The starting design is an antibody Fv that settles into no reliable pose on its target, the UPF0434 protein HMPREF9336_01480 from Actinomycetota. All structures and effects on binding described here come from computation, not experiment.

Target sequence, possibly a single domain: MAIDAKLLEILACPQDHGPLLYVADELLYNPRLRVAYPVENGLPVLLADHARAVDEAEHEKILATAQQ

Starting design: VH: EVQLVQSGAEVKKPGSSVKVSCKASGGTFNNATSSWVRQAPGQGLEWMGGIVPKFGITNYAQKFQGRVTITADESTSTAYMELSSLRSEDTAVYYCARINSLIPATLIWGQGTLVTVSS VL: NFMLTQPHSVSESPGKTVTISCTRSSGKIRRQGVYWYQQRPGSAPTTVIYRNDERASGVPDRFSGSIDSSSNSASLTISGLKTEDEADYYCQSYELYFPGMVFGGGTKLTVL

This is the structural model for those sequences.
């Protein structure tokens, strides 16, 4: 399930208040801090305890996908 | 209510360094993202860098890369900004600001620290 | 890299309405988000608006934020102006891909 487009426009990272990339309908990604949040059934899980770090290889893959 | 209290004003000579502290009191700000913003006399706000202690991340504005070091001590709820190789242009009020992770819309600012660099 | 452009100063009489503009040079301003800060003389900035149009806690309803996507600009509107509103106002936004807060140049509001 995908996040509603209007909701996506207002989502912000709880860590820096900045915008998030929506990746493969499954992740909300902060490319500045390289942390990712899950999306479950179209609902963003924007909790620090549910965030994971993203390494350089995954970061580059995400950026390549999001730019398309 | 969370408050940010910064260290006192400093007068420095060119070429020296300054280290400004920013202590959070009250609330649950210990793991909060901290930013450092300065304001030269009569000028606007300029972002210098920040730290995200939870993920061990520091970021610096390109202008200050190599001269600024931002650290945090979670045990004392204190963040630090150190600026080296000071010049007269570095005379400014230095602010810390933190994001309240429980209320992500709120950016809390410290009172500011005047750093005067004079020969 | 982008810039946020604000007018240097605006003025208006008590009880009237003023609008302070903030134009982003590149990247979609609505998506990247706009924040507004008030700074009274001799004081630290305080948050007025976050994420385009949300008022911070304790901020009166007469302060509002809006986005004009066609001009890629944001506005801070203050109705029912009071002399206590005399301050500098800064807009701020983010890059999407690299860290940092980007501030507008600031607008001095005079209430006369």
């Amino acid at each position: 399930m995908a996040i509603d487009a209007k909701l996506l426009e207002i989502l912000a990272c709880p860590q820096d208040h900045g915008p998030l990339l929506y990746v493969a309908d499954e992740l909300l990604y902060n490319p500045r801090l390289r942390v990712a949040y899950p999306v479950e059934n179209g609902l963003p899980v924007l909790l620090a305890d549910h965030a994971r770090a993203v390494d350089e290889a995954e970061h580059e893959k995400i950026l390549a996908t999001a730019q398309q | 209510e969370v408050q940010l209290v910064q260290s006192g004003a400093e007068v420095k000579k060119p070429g020296s360094s300054v280290k400004v502290s920013c202590k959070a009191s009250g609330g649950t700000f210990n793991n909060a993202t901290s930013s450092w913003v300065r304001q030269a006399p009569g000028q606007g706000l300029e972002w210098m860098g920040g730290i995200v202690p939870k993920f061990g991340i520091t970021n610096y504005a390109q202008k200050f890369q190599g001269r600024v070091t931002i650290t945090a001590d979670e045990s004392t709820s204190t963040a630090y900004m150190e600026l080296s190789s000071l010049r007269s242009e570095d005379t400014a009020v230095y602010y810390c600001a933190r994001i309240n992770s429980l209320i992500p819309a709120t950016l809390i600012w410290g009172q500011g620290t005047l750093v005067t660099v004079s020969s | 890299n982008f810039m946020l452009t604000q007018p240097h100063s605006v003025s208006e009489s008590p009880g009237k309405t003023v609008t302070i503009s903030c134009t982003r040079s590149s990247g979609k301003i609505r998506r990247q988000g706009v924040y507004w800060y008030q700074q009274r003389p001799g004081s630290a900035p305080t948050t007025v608006i976050y994420r385009n149009d949300e008022r911070a806690s304790g901020v009166p309803d007469r302060f509002s934020g809006s986005i004009d996507s066609s001009s890629n600009s944001a506005s801070l509107t203050i109705s029912g102006l009071k002399t206590e509103d005399e301050a500098d106002y800064y807009c701020q936004s983010y890059e999407l891909y690299f860290p940092g807060m980007v501030f507008g140049g600031g607008t001095k509001l005079t209430v006369l």

HC and LC mark the antibody's heavy and light chains, each numbered sequentially, and residues without a chain label belong to the target. Each variant is built on the incumbent, the best design so far, and its edits carry forward only if it ranks better.

## Variant 1

Q: What does LC Y97L do in CDR-L3?

A: Predicted binding is improved, making this the incumbent. The antibody now takes a credible pose, with the leucine against P31, a suitable nonpolar partner. With no dependable starting pose to compare, the reason for the gain is uncertain.

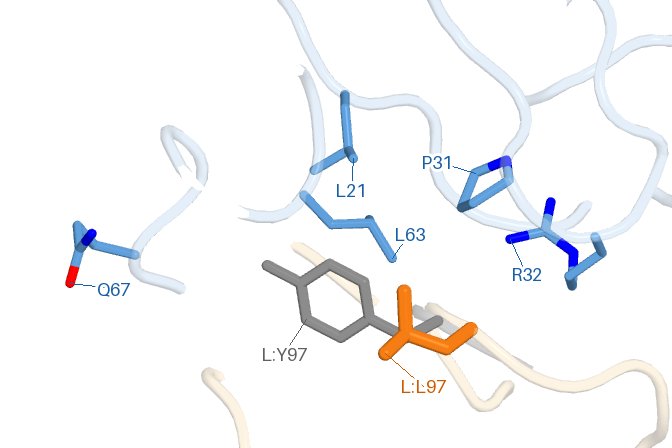
LC Y97L near L21, P31 and L63, with the old side chain gray, the new one orange and target residues blue. Throughout, dashed lines are the polar contacts of just the one model drawn; the text follows the consensus of the predictions, so the two can differ.

## Variant 2

Q: How does HC I57T/LC L96I fare?

A: It ranks far worse, and the pose becomes uncertain. In the incumbent, HC I57 in CDR-H2 rests on L33, while LC L96 in CDR-L3 lies against P19 and L21 and hydrogen-bonds to R32 through its backbone. Both replacements alter the shape of a nonpolar contact, so either could be responsible.

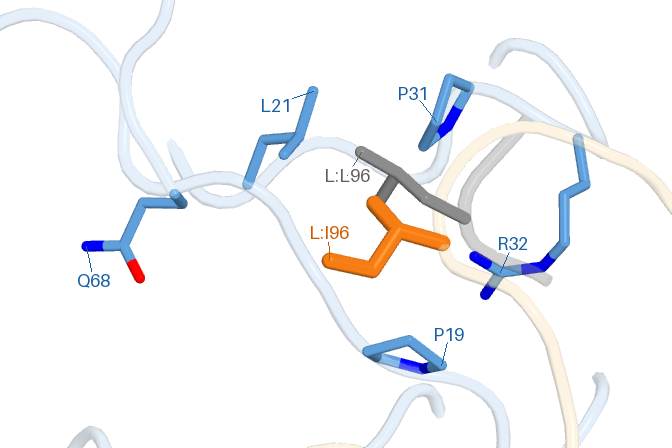
LC L96I beside P19, L21 and R32.

## Variant 3

Q: What follows from HC T33H in CDR-H1?

A: Predicted binding is weaker. The threonine hydrogen-bonds to the backbone of Q15, whereas the histidine variant has no clear pose. A ring may be too bulky to replace that short-range hydroxyl contact.

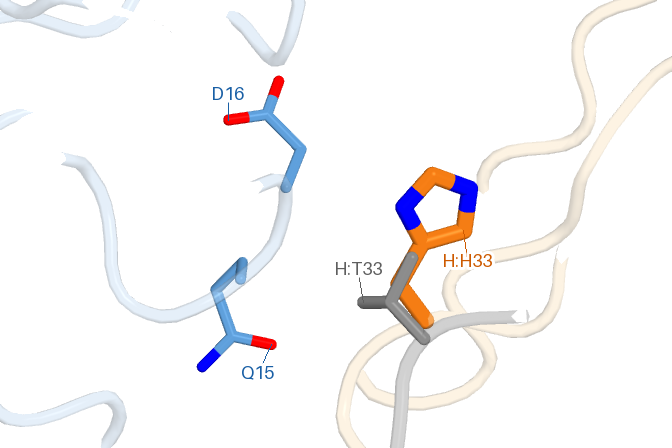
HC T33H beside Q15 and D16.

## Variant 4

Q: What is the effect of HC I99W in CDR-H3?

A: The variant ranks better and becomes the incumbent. Tryptophan keeps isoleucine's packing against D16 and H17 and adds a hydrogen bond to the D16 backbone, probably benefiting from a broad ring that also carries an NH donor. Elsewhere, HC K54 gains a bond to the A48 backbone, although HC F55 loses its packing with A48 and LC Y94 with H17.

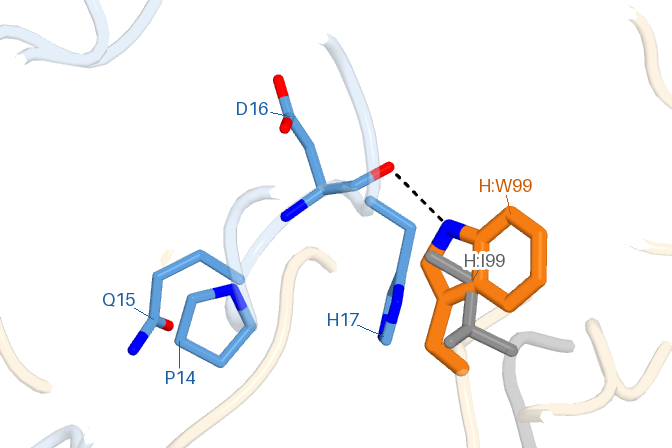
HC I99W next to D16 and H17.

## Variant 5

Q: Where does HC N31S/LC R51Y rank?

A: It ranks worse. HC N31 in CDR-H1 contacts A48 and bonds to Q15 through its backbone, but serine holds no lasting contact. In CDR-L2, LC R51 rests against A12, while tyrosine only grazes that area. New packing between LC P99 and R32 does not appear to compensate, and neither edit can be singled out.

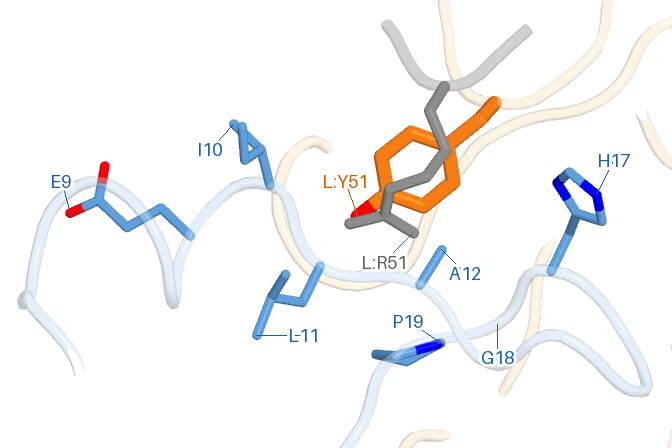
LC R51Y near E9, A12 and H17.

## Variant 6

Q: What happens with LC E95Y in CDR-L3?

A: Predicted binding is essentially unchanged, so the incumbent stays. Glutamate only brushes R32, and tyrosine does little more with P19 and R32, suggesting a peripheral position. HC K54 loses its bond to the A48 backbone at no evident net cost.

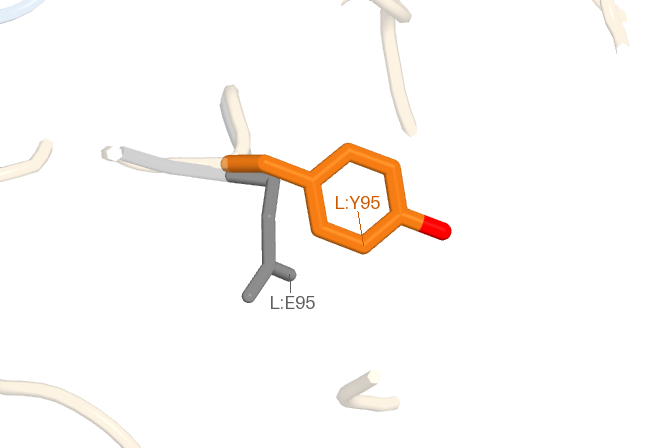
LC E95Y, with no target residue close enough to draw.

## Variant 7

Q: How does LC Y35K in CDR-L1 compare?

A: Predicted binding is reduced. Lysine preserves tyrosine's hydrogen bond to the H17 backbone and adds packing there, while LC P99 meets R32. However, LC R31 loses its bond to the L20 backbone. That loss, or the cost of confining a charge at the interface, may outweigh the gains.

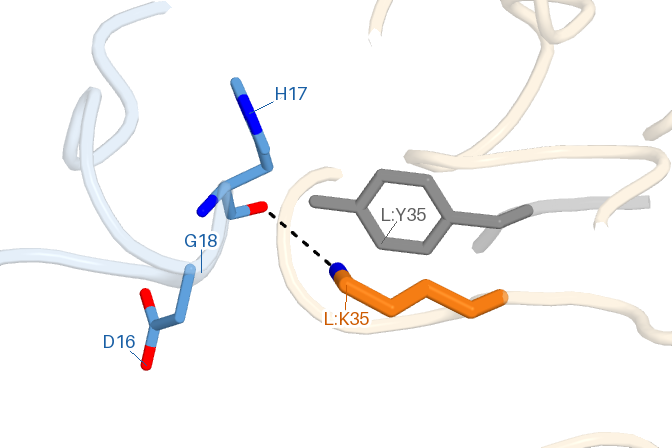
LC Y35K beside D16, H17 and G18.

## Variant 8

Q: What comes of LC R51L?

A: This variant ranks worse. Arginine's packing against A12 dwindles to a glancing contact, and HC K54 loses its bond to A48, though LC Y35 and LC P99 gain packing. Leucine may lack the reach and polar tip that suit this site.

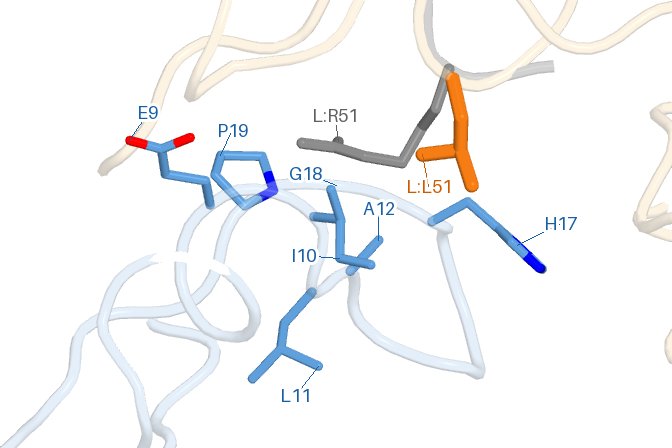
LC R51L near E9, A12 and H17.

## Variant 9

Q: What does HC W99R do?

A: Predicted binding is much weaker, and no trustworthy pose remains. Tryptophan covers D16 and H17 while bonding to the D16 backbone. Arginine can also donate hydrogen bonds, but its flexible, charged chain apparently cannot replace the ring, even beside an aspartate.

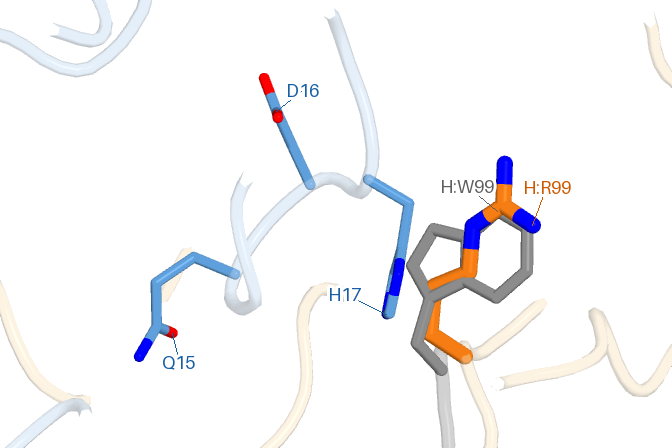
HC W99R near Q15, D16 and H17.

## Variant 10

Q: How does HC I57R/LC E95D perform?

A: Predicted binding is stronger, and both edits enter the incumbent. HC R57 trades isoleucine's packing on L33 for hydrogen bonds to the L33 and R34 backbones and packing along R34. LC D95, like the glutamate, only skims R32. Farther off, HC T33 gains packing with Q15, and HC K54 and LC R51 bond to the backbones of A51 and H17, respectively. The contacts change more at the HC site, but neither edit is tested alone.

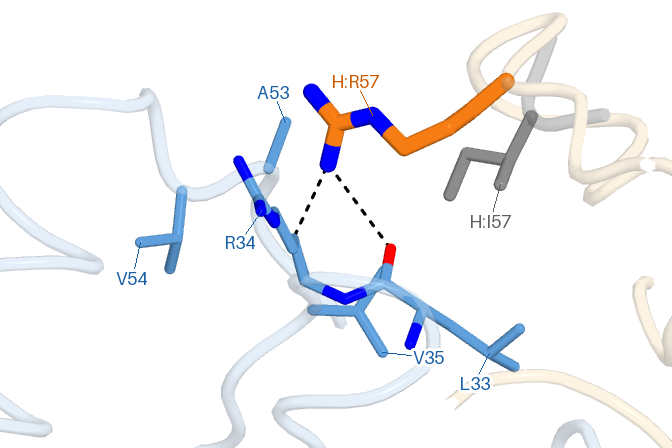
HC I57R alongside L33, R34 and V54.

## Variant 11

Q: What is the result of LC Q32Y/LC Y94H?

A: It ranks far worse. In CDR-L1, the new tyrosine packs against P19, which glutamine hardly reaches. In CDR-L3, histidine keeps the bond to the D16 backbone and the G18 contact but gives up packing with D16, P19 and R32. HC W99 and LC R51 also lose bonds to the target backbone. The smaller ring is a plausible cause, though the paired edits leave that unproven.

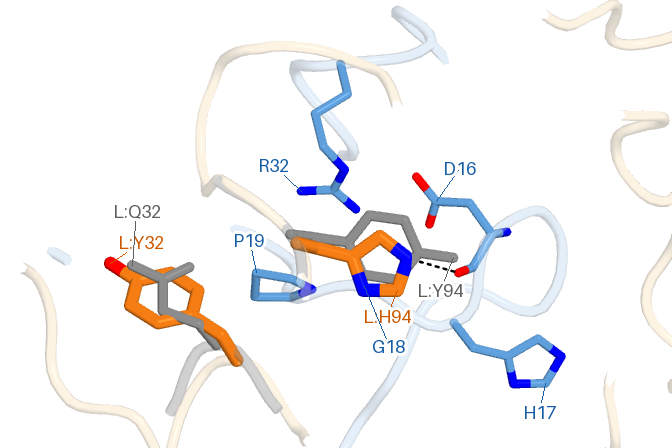
LC Q32Y/LC Y94H around D16, G18, P19 and R32.

## Variant 12

Q: How does the design respond to HC A32R in CDR-H1?

A: Predicted binding is reduced. Alanine scarcely meets P14 and Q15, whereas arginine bonds to the P14 backbone. Next door, however, HC T33 loses its side-chain bond to Q15 and its packing with Q15 and L33. The new bond seems to come at the expense of a more useful neighbor.

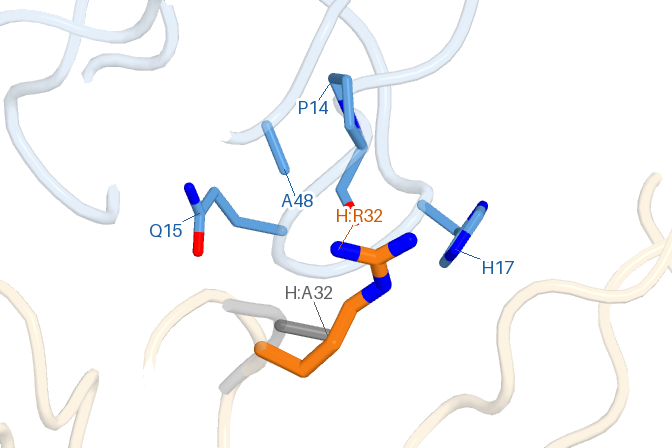
HC A32R near P14 and Q15.

## Variant 13

Q: What about LC L97S?

A: Predicted binding is far weaker. Leucine sits against P31, while serine only brushes P31 and R32, probably being too small and polar to cover this patch. HC N31 also loses its bond to Q15 and HC R57 its packing with R34, although HC N59 gains a bond to the R32 backbone.

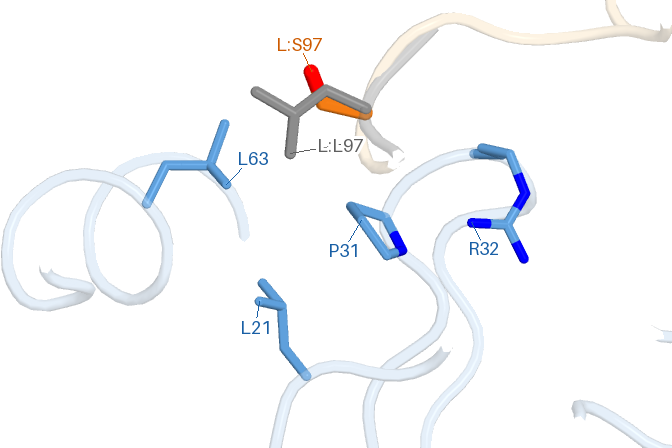
LC L97S near L21, P31 and R32.

## Variant 14

Q: Where does HC A32T/HC K54W land?

A: It ranks worse than the incumbent. Threonine, like alanine, makes only slight contact with P14 and Q15. In CDR-H2, lysine's bonds to the D49 and A51 backbones disappear, and tryptophan finds no stable partner. Exposed carbonyls plausibly favor a flexible amine, but the threonine may share the blame.

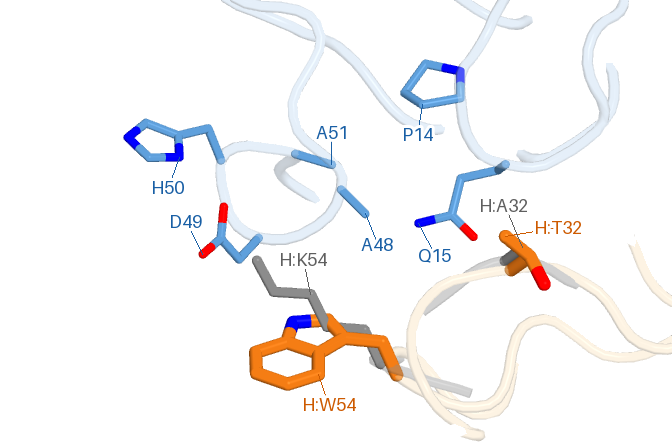
HC A32T/HC K54W with P14, Q15, D49 and A51.

## Variant 15

Q: What does LC D95W bring?

A: Predicted binding is weaker. Both side chains merely graze R32, so the local contacts do not explain the result. On the other chain, HC N31 loses its backbone bond to Q15, which may reflect a shift in the pose.

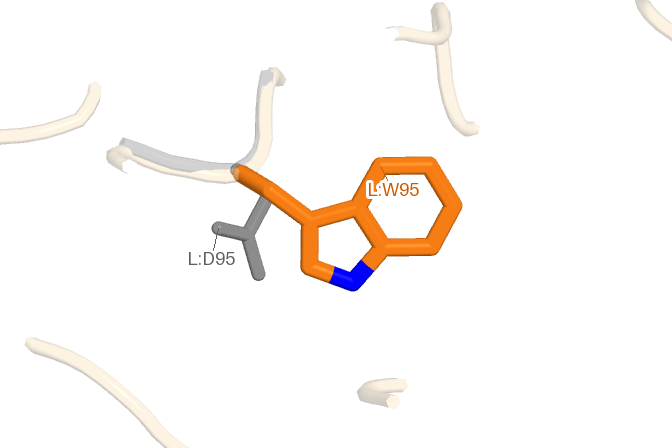
LC D95W, with no target residue near enough to show.

## Variant 16

Q: How does LC L97Y, a return to the starting residue, fare?

A: Predicted binding is improved, and this becomes the incumbent. Tyrosine retains leucine's contact with P31 and extends to L21 and L63, spanning a wider nonpolar patch. Variant 1 favors the opposite swap, so context matters: the intervening edits may hold the antibody where the larger ring can be useful.

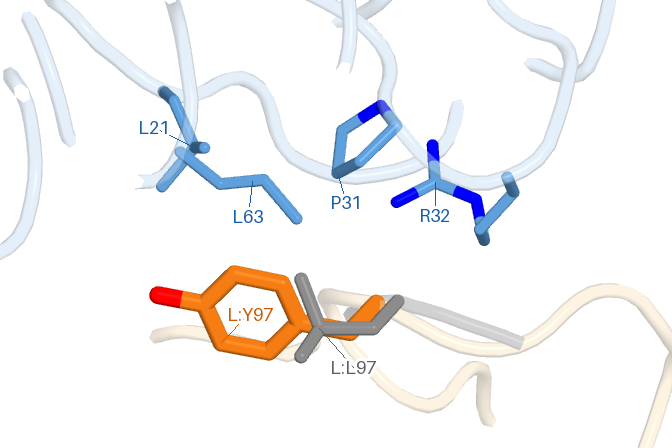
LC L97Y among L21, P31 and L63.

## Variant 17

Q: What is the effect of HC T33L?

A: The variant ranks worse. Leucine keeps the backbone-to-backbone bond with Q15 but loses threonine's other bonds to it, and packs against D16 instead of Q15 and L33. HC N30 also lets go of Q15, and HC K54 of A48 and A51. Together with the histidine result, this suggests a site suited to a small side chain with a hydroxyl.

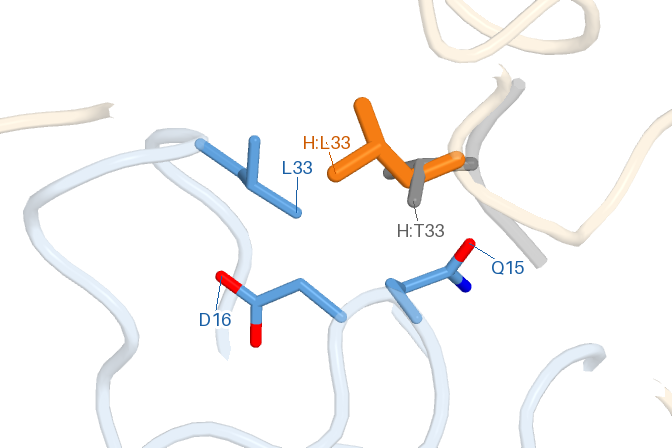
HC T33L near Q15, D16 and L33.

## Variant 18

Q: What happens when HC W99I restores the starting residue?

A: Predicted binding is greatly reduced. Isoleucine still lies against D16 and H17, but its side chain cannot bond to the D16 backbone. Hydrogen bonds also vanish between HC N30 and Q15, HC R57 and V54, and LC Y50 and H17. The tryptophan therefore seems to help seat both chains.

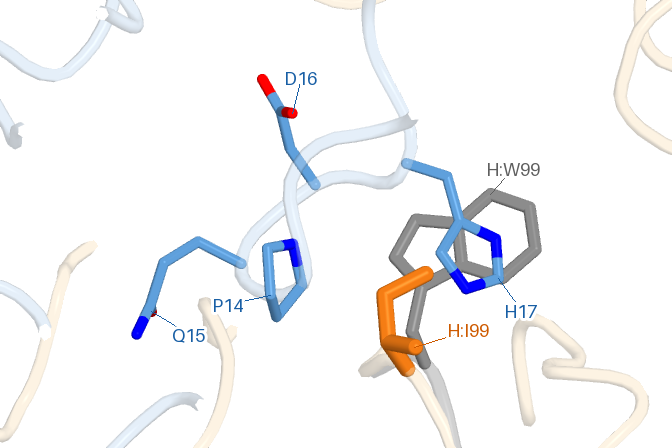
HC W99I beside D16 and H17.

## The final design

Variant 16 is the best overall and ranks far better than the start. It carries HC I57R/HC I99W/LC E95D, with the original tyrosine back at LC 97.

Final design: VH: EVQLVQSGAEVKKPGSSVKVSCKASGGTFNNATSSWVRQAPGQGLEWMGGIVPKFGRTNYAQKFQGRVTITADESTSTAYMELSSLRSEDTAVYYCARWNSLIPATLIWGQGTLVTVSS VL: NFMLTQPHSVSESPGKTVTISCTRSSGKIRRQGVYWYQQRPGSAPTTVIYRNDERASGVPDRFSGSIDSSSNSASLTISGLKTEDEADYYCQSYDLYFPGMVFGGGTKLTVL

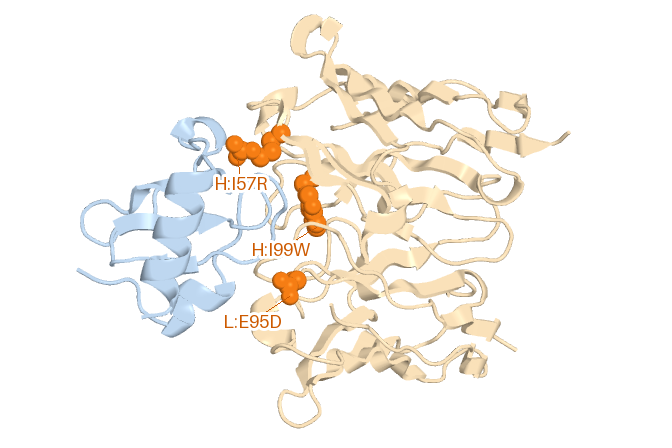
The final complex, with the target pale blue, the binder pale orange and side chains that differ from the start as orange spheres.

## What the target wants

The predictions favor a binder that surrounds the target loop from Q15 to P19 and hydrogen-bonds to its backbone. That calls for a small hydroxyl side chain at HC 33 and tryptophan at HC 99, supported by tyrosines at LC 35 and probably LC 94.

Around this core, long, positively charged donors reach more backbone: LC R51 to E9 and H17, HC K54 to A48, D49 and A51, and HC R57 to L33, R34 and V54. The evidence for those HC positions comes from paired edits. The nonpolar surface of P19, L21, P31 and L63 is covered by LC L96 and a large residue at LC 97, preferably tyrosine once the rest is in place.

The predictions disfavor extra bulk at HC 32 or HC 33, replacing the rings at HC 99 or LC 35 with charged chains, and a small polar residue at LC 97. Aromatics at the peripheral LC 95 bring no benefit, and a new contact is unlikely to help if it displaces those that hold the central loop.